Interviewer: What is the target?

Designer: A bacterial DNA-binding protein of the HU family, whose members bend and compact DNA.

Interviewer: We start from these sequences, the binder being a 63-residue minibinder.

Target: MNKAEVIEAVARNLGSSRAEAERALGAVTDAISEGLMKDHDVAILGFGTFRRSVRKARTGINPATKEKIQIPESVGVTFRAGKALKDRL

Starting binder: MSEEEEERVFDVMDQAAYYFANWREHGMTSDEAYKEMLEFGKEELEDEEALEMFREFLEELRQ

The predicted pose of the binder on its target:
Amino acid sequence: MNKAEVIEAVARNLGSSRAEAERALGAVTDAISEGLMKDHDVAILGFGTFRRSVRKARTGINPATKEKIQIPESVGVTFRAGKALKDRL
Amino acid sequence: MSEEEEERVFDVMDQAAYYFANWREHGMTSDEAYKEMLEFGKEELEDEEALEMFREFLEELRQ
């Protein structure tokens, strides 16, 4: 299911126009992004928790070539489904 | 395991997947990357249940 299909589903669920559903979806994703920037996590009870994580820099060595492999620091975002969501699946 | 340890194991899994993919891109074999990530998990996790979840996750990455 892509973004356009999600928007159509939101329109159906709200009984709204597609334009209104698109705005609603954007508002939700903007709020989640903002919460991850400010508080490092966004918990939606009954759905799940989005969490910002830090993927620390790490060095490995290829045992065959003896070359160092440097992996830079990175930001990850994870989602953990809550019980209520899992139970619906 | 506690909610705190559960959150930690998912964070460690995310990091491990990131490192695994990068090392594979740079020519490390799946078996070599698996061994490195197994040691990483032991460094980061203390709970036996968390370590078992992590090992199962690593096996899926190796395939």

Where is the site?

Designer: It covers the target's strands and loops from R51 to R80, plus K86 in a helix, a region that mixes basic and nonpolar side chains. The starting binder has no reliable placement there. Every structure and binding effect we discuss is a prediction, and nothing has been measured.

Interviewer: The first step changes E to D at position 7, in the binder's first helix. What happens?

Designer: It scores above the starting sequence and becomes the working design. The binder now settles into place, with D7 lying against target R51 and forming a salt bridge with R80. Both side chains are acidic, so the shorter aspartate may simply present its charge in a better spot.

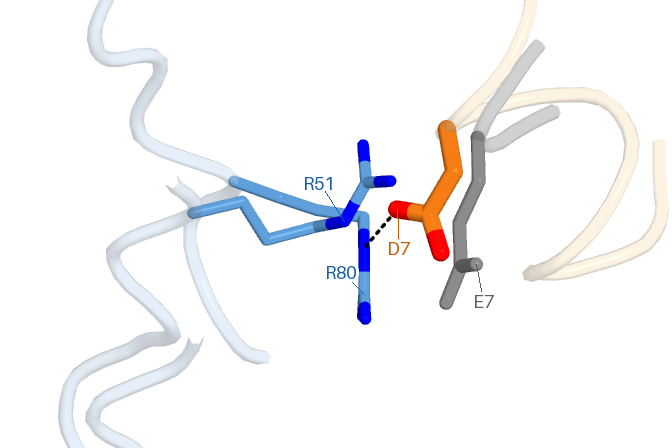
E to D at position 7 beside target R51 and R80, with the old side chain gray, the new one orange and target residues blue. Throughout, dashed lines are the polar contacts of just the one model drawn; some don't hold up in repeat predictions, and the text doesn't count them.

Interviewer: What about F to W at position 10, in that helix, with M to I at position 28, in the loop?

Designer: The pair scores far below the working design. Binder F10 rests on target T78 and R80, and M28 on N62 and P63, but the variant has no dependable pose. Tryptophan may be too bulky, or branched isoleucine may fit poorly; either could be responsible.

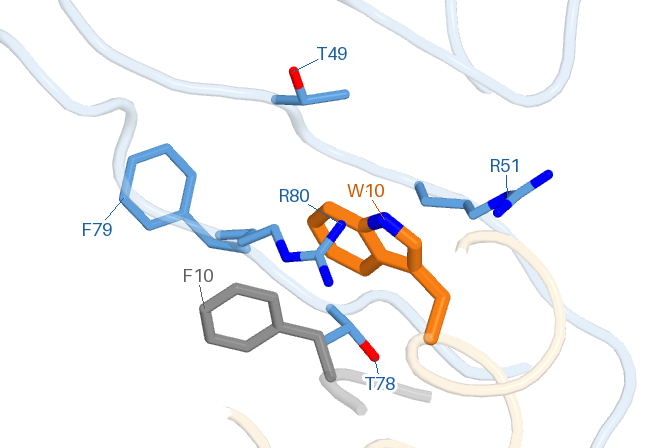
F to W at position 10, with target T49, R51, T78, F79 and R80.

Interviewer: And F to P at position 40, in the second helix?

Designer: That scores below the working design. Binder F40 lies against target R58, and with proline the placement becomes uncertain. Proline removes the aromatic ring and lacks the backbone NH that a helix uses, so both contact and fold may suffer.

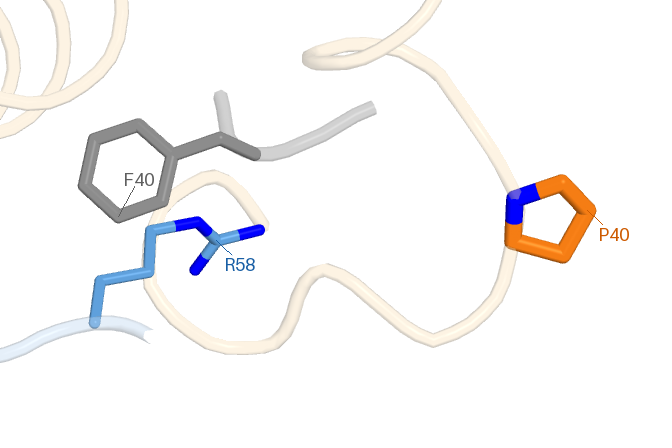
F to P at position 40 near target R58, with the variant laid onto the earlier design's pose.

Interviewer: Next are E to K at position 3 and Y to F at position 18, both in the first helix.

Designer: Together they score below the working design, and no clear pose remains. Binder E3 pairs with target R80, which lysine would be expected to repel. Binder Y18 touches target R55, I71 and S74 and hydrogen-bonds to the backbone of P72, presumably through the hydroxyl that phenylalanine lacks. We cannot tell which matters more.

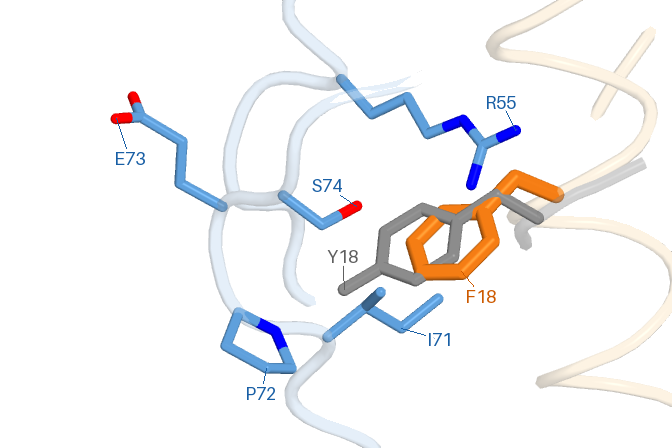
Y to F at position 18, with target R55, I71, P72, E73 and S74.

Interviewer: How does Q to M at position 15 fare?

Designer: It scores far below the working design. Binder Q15, in the first helix, leans on target R55 and hydrogen-bonds to the backbone of K56; with methionine, the binder has no settled position. The two are similar in size, which suggests that this spot prefers a polar amide.

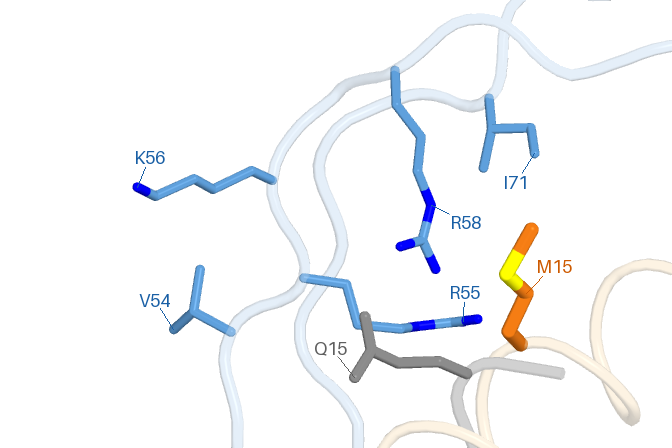
Q to M at position 15, with target V54, R55, K56, R58 and I71.

Interviewer: In the second helix, what about E to Q at position 32 with K to E at position 35?

Designer: The result is about level, and the working design stays. Binder position 32 touches target P63 either way, and position 35 has no lasting contact. Binder Q15 loses its hydrogen bond to target K56 at no evident cost, so that bond alone may not explain the methionine result.

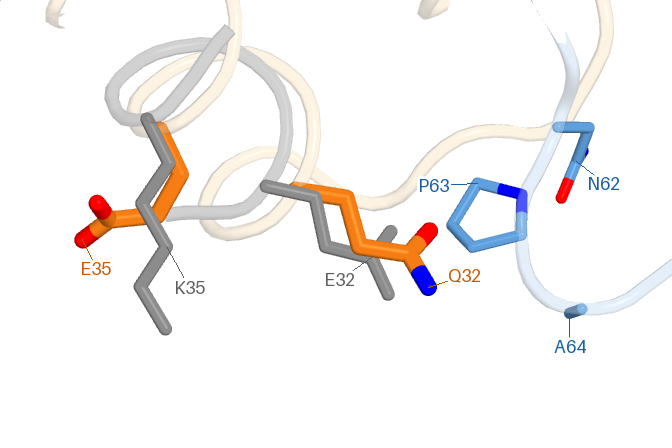
E to Q at position 32 and K to E at position 35, with target N62, P63 and A64.

Interviewer: Now E to Q at position 32 comes with F to L at position 10.

Designer: This scores far above the working design, and both changes carry forward. Binder L10 meets target T78 and R80 as phenylalanine does, and Q32 still meets P63, so the contacts don't explain the gain. Leucine may fit more comfortably. Q32's earlier pairing was neutral, which points toward L10 without isolating it.

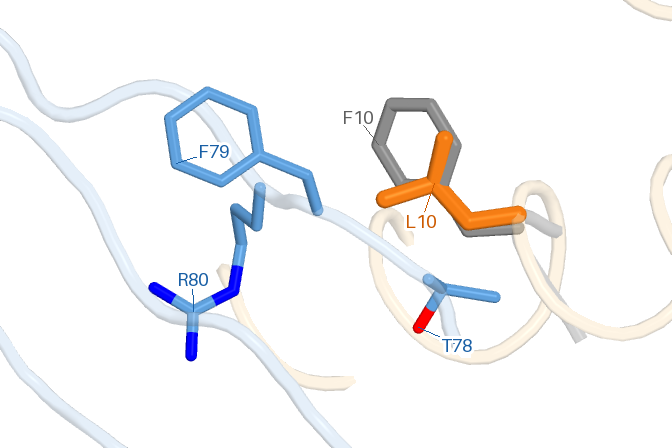
F to L at position 10, with target T78, F79 and R80.

Interviewer: What follows from D to P at position 7 and D to E at position 14?

Designer: The variant scores far below the working design and cannot be placed with confidence. In the working design, binder D7 forms salt bridges with target R51 and R80, and D14 with R55. Proline removes a charge and probably distorts the first helix, though the longer glutamate could also contribute.

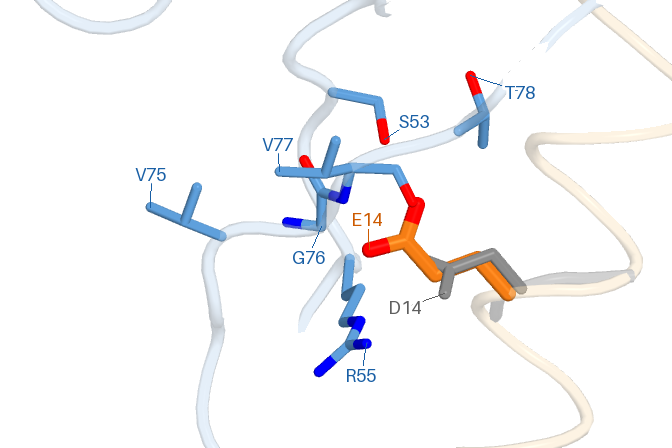
D to E at position 14 near target S53, R55, G76 and T78, with the variant laid onto the earlier design's pose.

Interviewer: Take M to F at position 28 with S to G at position 30.

Designer: They score about even with the working design and are not kept. Binder F28 retains methionine's contacts with target N62 and P63 and also reaches I61 and I69. Position 30, in the binder's second helix, stays clear of the target. The wider contact brings no net gain in this pairing.

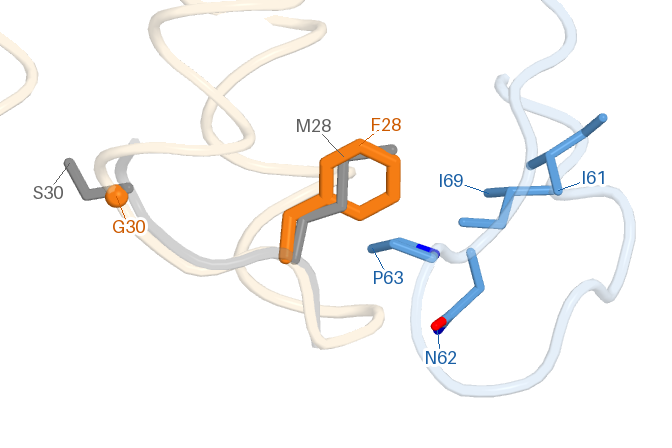
M to F at position 28 and S to G at position 30, with target I61, N62, P63 and I69.

Interviewer: And E to S at position 6 with D to H at position 11, in the first helix?

Designer: That combination falls far below the working design. Binder E6 lies along target R80 and pairs with K86, whereas serine only grazes R80. Binder H11 gives up aspartate's salt bridge with target R51 and instead touches and hydrogen-bonds to S53. Binder M28 also slips off target P63. Losing acids beside a basic surface is a plausible cause, but neither change is isolated.

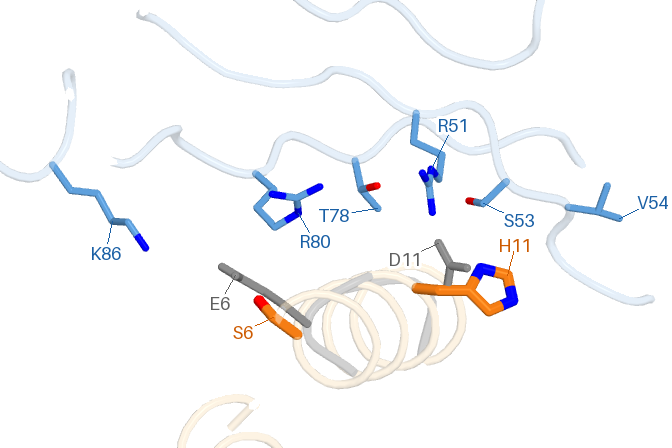
D to H at position 11 and E to S at position 6, with target R51, S53, R80 and K86.

Interviewer: Suppose we change E to W at position 3 and Y to W at position 19.

Designer: The score is far below the working design's. Binder W3 still touches target R80 but cannot form the salt bridge. W19, in the first helix, keeps tyrosine's contacts with target K56, R58 and I71, including the hydrogen bond to the K56 backbone. Binder F40 loses target R58, however, so either lost charge or added bulk could be at work.

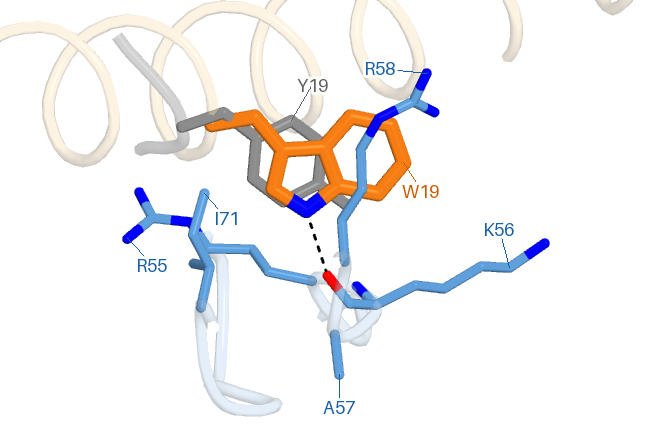
Y to W at position 19, with target R55, K56, A57, R58 and I71.

Interviewer: How about L to N at position 10 and Y to E at position 19?

Designer: These score far below the working design, with no trustworthy pose. Binder L10 covers target T78 and R80, while Y19 covers K56, R58 and I71. Both replacements are more polar and offer less surface for packing. An acid near target K56 and R58 might seem attractive, but it does not rescue this pair.

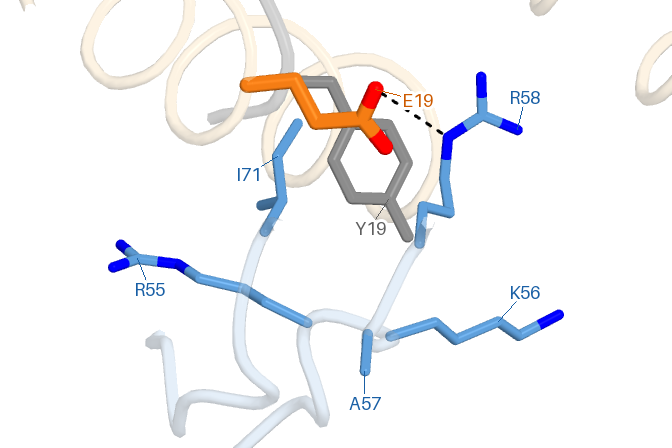
Y to E at position 19, with target R55, K56, A57, R58 and I71.

Interviewer: Further along the first helix, what do N to F at position 22 and W to Y at position 23 do?

Designer: They score above the working design, and both join it. Binder N22 touches only target I71, while F22 also reaches P72. Y23 keeps tryptophan's contacts with target G60, I69 and I71, and hydrogen-bonds to R58 where tryptophan simply rests against it. Extra nonpolar cover and the new bond may both help, so the credit belongs to the pair.

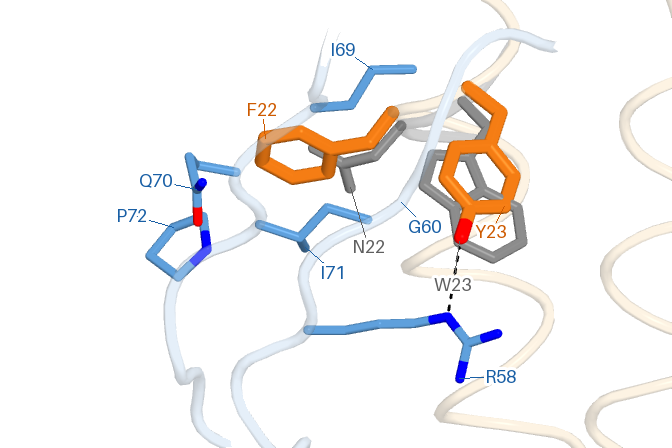
W to Y at position 23 and N to F at position 22, with target R58, G60, I69, I71 and P72.

Interviewer: What does L to V at position 10 do alone?

Designer: It scores far below the working design. Valine keeps target T78 but loses R80. Binder D7 also loses its salt bridge with target R51, while D14 gains contact with T78. Valine is shorter and less suited to helices, so leucine's reach and shape seem to matter beyond being nonpolar.

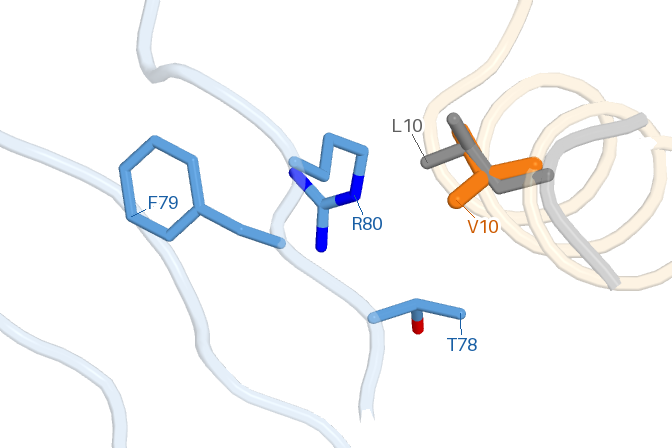
L to V at position 10, with target T78, F79 and R80.

Interviewer: And M to W at position 28, in the loop?

Designer: It comes out roughly level, so methionine stays. Tryptophan keeps target N62 and P63 and trades I69 for I61. Binder D14 gains target T78 and binder E36 pairs with target R58, but the backbone hydrogen bond between binder H26 and target N62 goes. These shifts may cancel out.

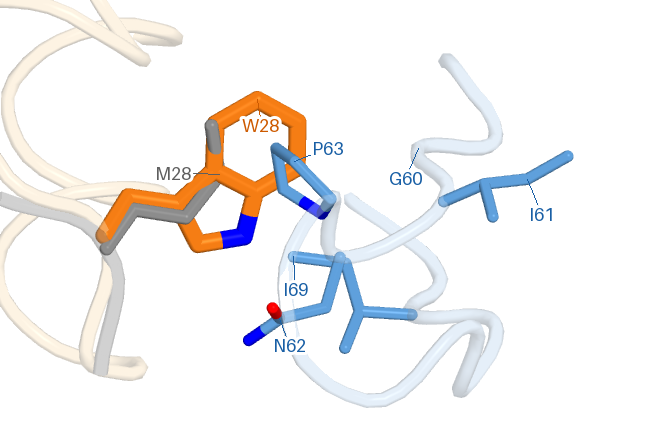
M to W at position 28, with target G60, I61, N62, P63 and I69.

Interviewer: What about E to D at position 3?

Designer: The score is essentially unchanged, and E3 remains. Either acid lies against target R80 and forms a salt bridge with it. Near the start of the helix, charge appears to matter more than length.

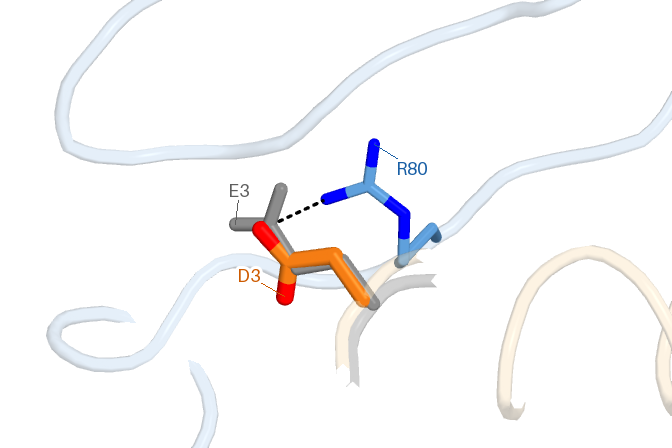
E to D at position 3, with target R80.

Interviewer: Then E to A at position 39, in the second helix?

Designer: It scores on a par with the working design and is not adopted. Neither side chain makes a persistent contact with the target, and alanine suits a helix, so little is likely to be disturbed.

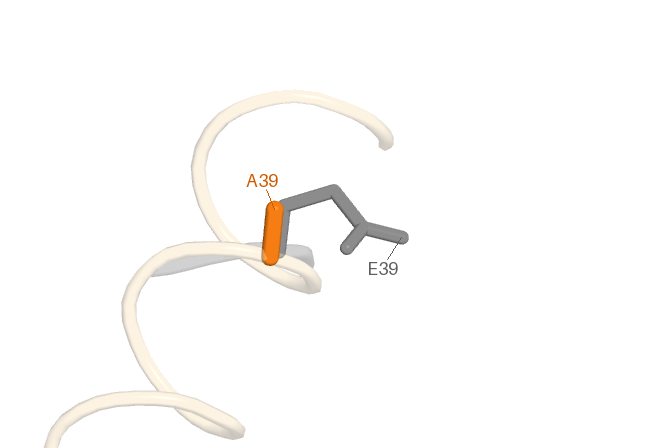
E to A at position 39, with no target residue close enough to draw.

Interviewer: How does D to I at position 11 fare with M to W at position 28?

Designer: About level again, so neither is kept. Binder I11 exchanges the salt bridge with target R51 for contact with S53, and W28 spans target G60 to P63 but leaves I69. Binder Q15 gains a hydrogen bond to the target's V54 backbone, F22 reaches target I69 and Q70, and H26 loses its bond to target N62. The D11 salt bridge looks dispensable here, which hints that the earlier drop comes from serine at 6 or from histidine itself.

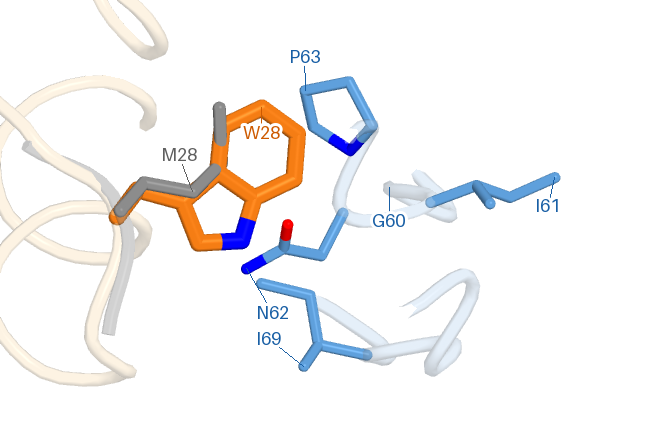
M to W at position 28, with target G60, I61, N62, P63 and I69.

Interviewer: And E to D at position 3 together with M to W at position 28?

Designer: The pair roughly ties the working design, as each change does alone, and is not retained. Binder D3 preserves the salt bridge with target R80, and W28 again covers target G60 to P63 in place of methionine's N62, P63 and I69. Binder D14, F22 and E36 pick up target T78, I69 and R58 respectively, while the H26 bond to target N62 disappears. More contacts need not mean stronger predicted binding.

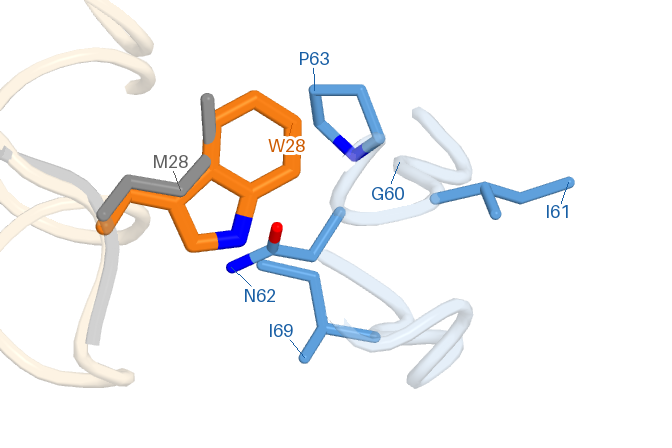
M to W at position 28, shown with target G60, I61, N62, P63 and I69.

Interviewer: Which design is best overall?

Designer: The one carrying E to D at position 7, F to L at 10, N to F at 22, W to Y at 23 and E to Q at 32. It scores far above the start, and its interface is predicted with confidence.

Final binder: MSEEEEDRVLDVMDQAAYYFAFYREHGMTSDQAYKEMLEFGKEELEDEEALEMFREFLEELRQ

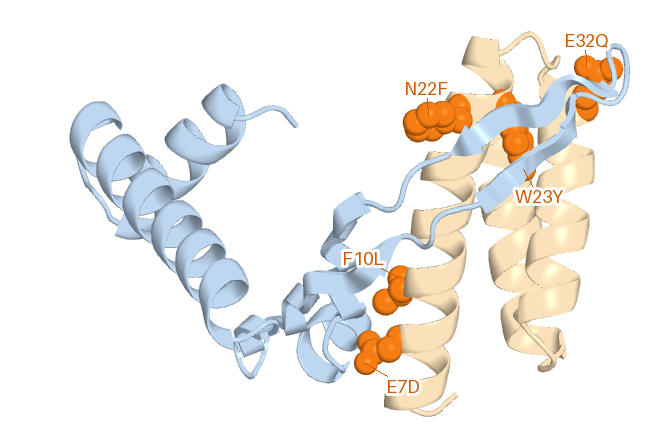
The whole final complex, with the target pale blue, the binder pale orange and side chains that differ from the start as orange spheres.

Interviewer: What does this target want from a binder?

Designer: The predictions favor a first helix that is acidic at one end and aromatic at the other. Binder E3, E6, D7, D11 and D14 face target R51, R55, R80 and K86. Aspartate is preferred at 7, either acid serves at 3, and 11 can accept isoleucine, at least alongside W28. Among these acids, leucine at 10 covers target T78 and R80, and position 15 favors glutamine over methionine.

Binder Y18, Y19, F22 and Y23 gather around target I71, with the tyrosines hydrogen-bonding to the backbones of P72 and K56 and to R58. Binder H26, M28 and Q32 meet the target around N62, P63 and I69, and F40 rests on target R58. Position 28 tolerates large aromatics without gain, and binder positions 30, 35 and 39 seem permissive.

The predictions argue against proline in the helices, valine at 10 and methionine at 15. Less certainly, because those changes come in pairs, they also discourage removing the acids at 3 and 6, putting tryptophan or asparagine at 10, and replacing the tyrosines at 18 and 19.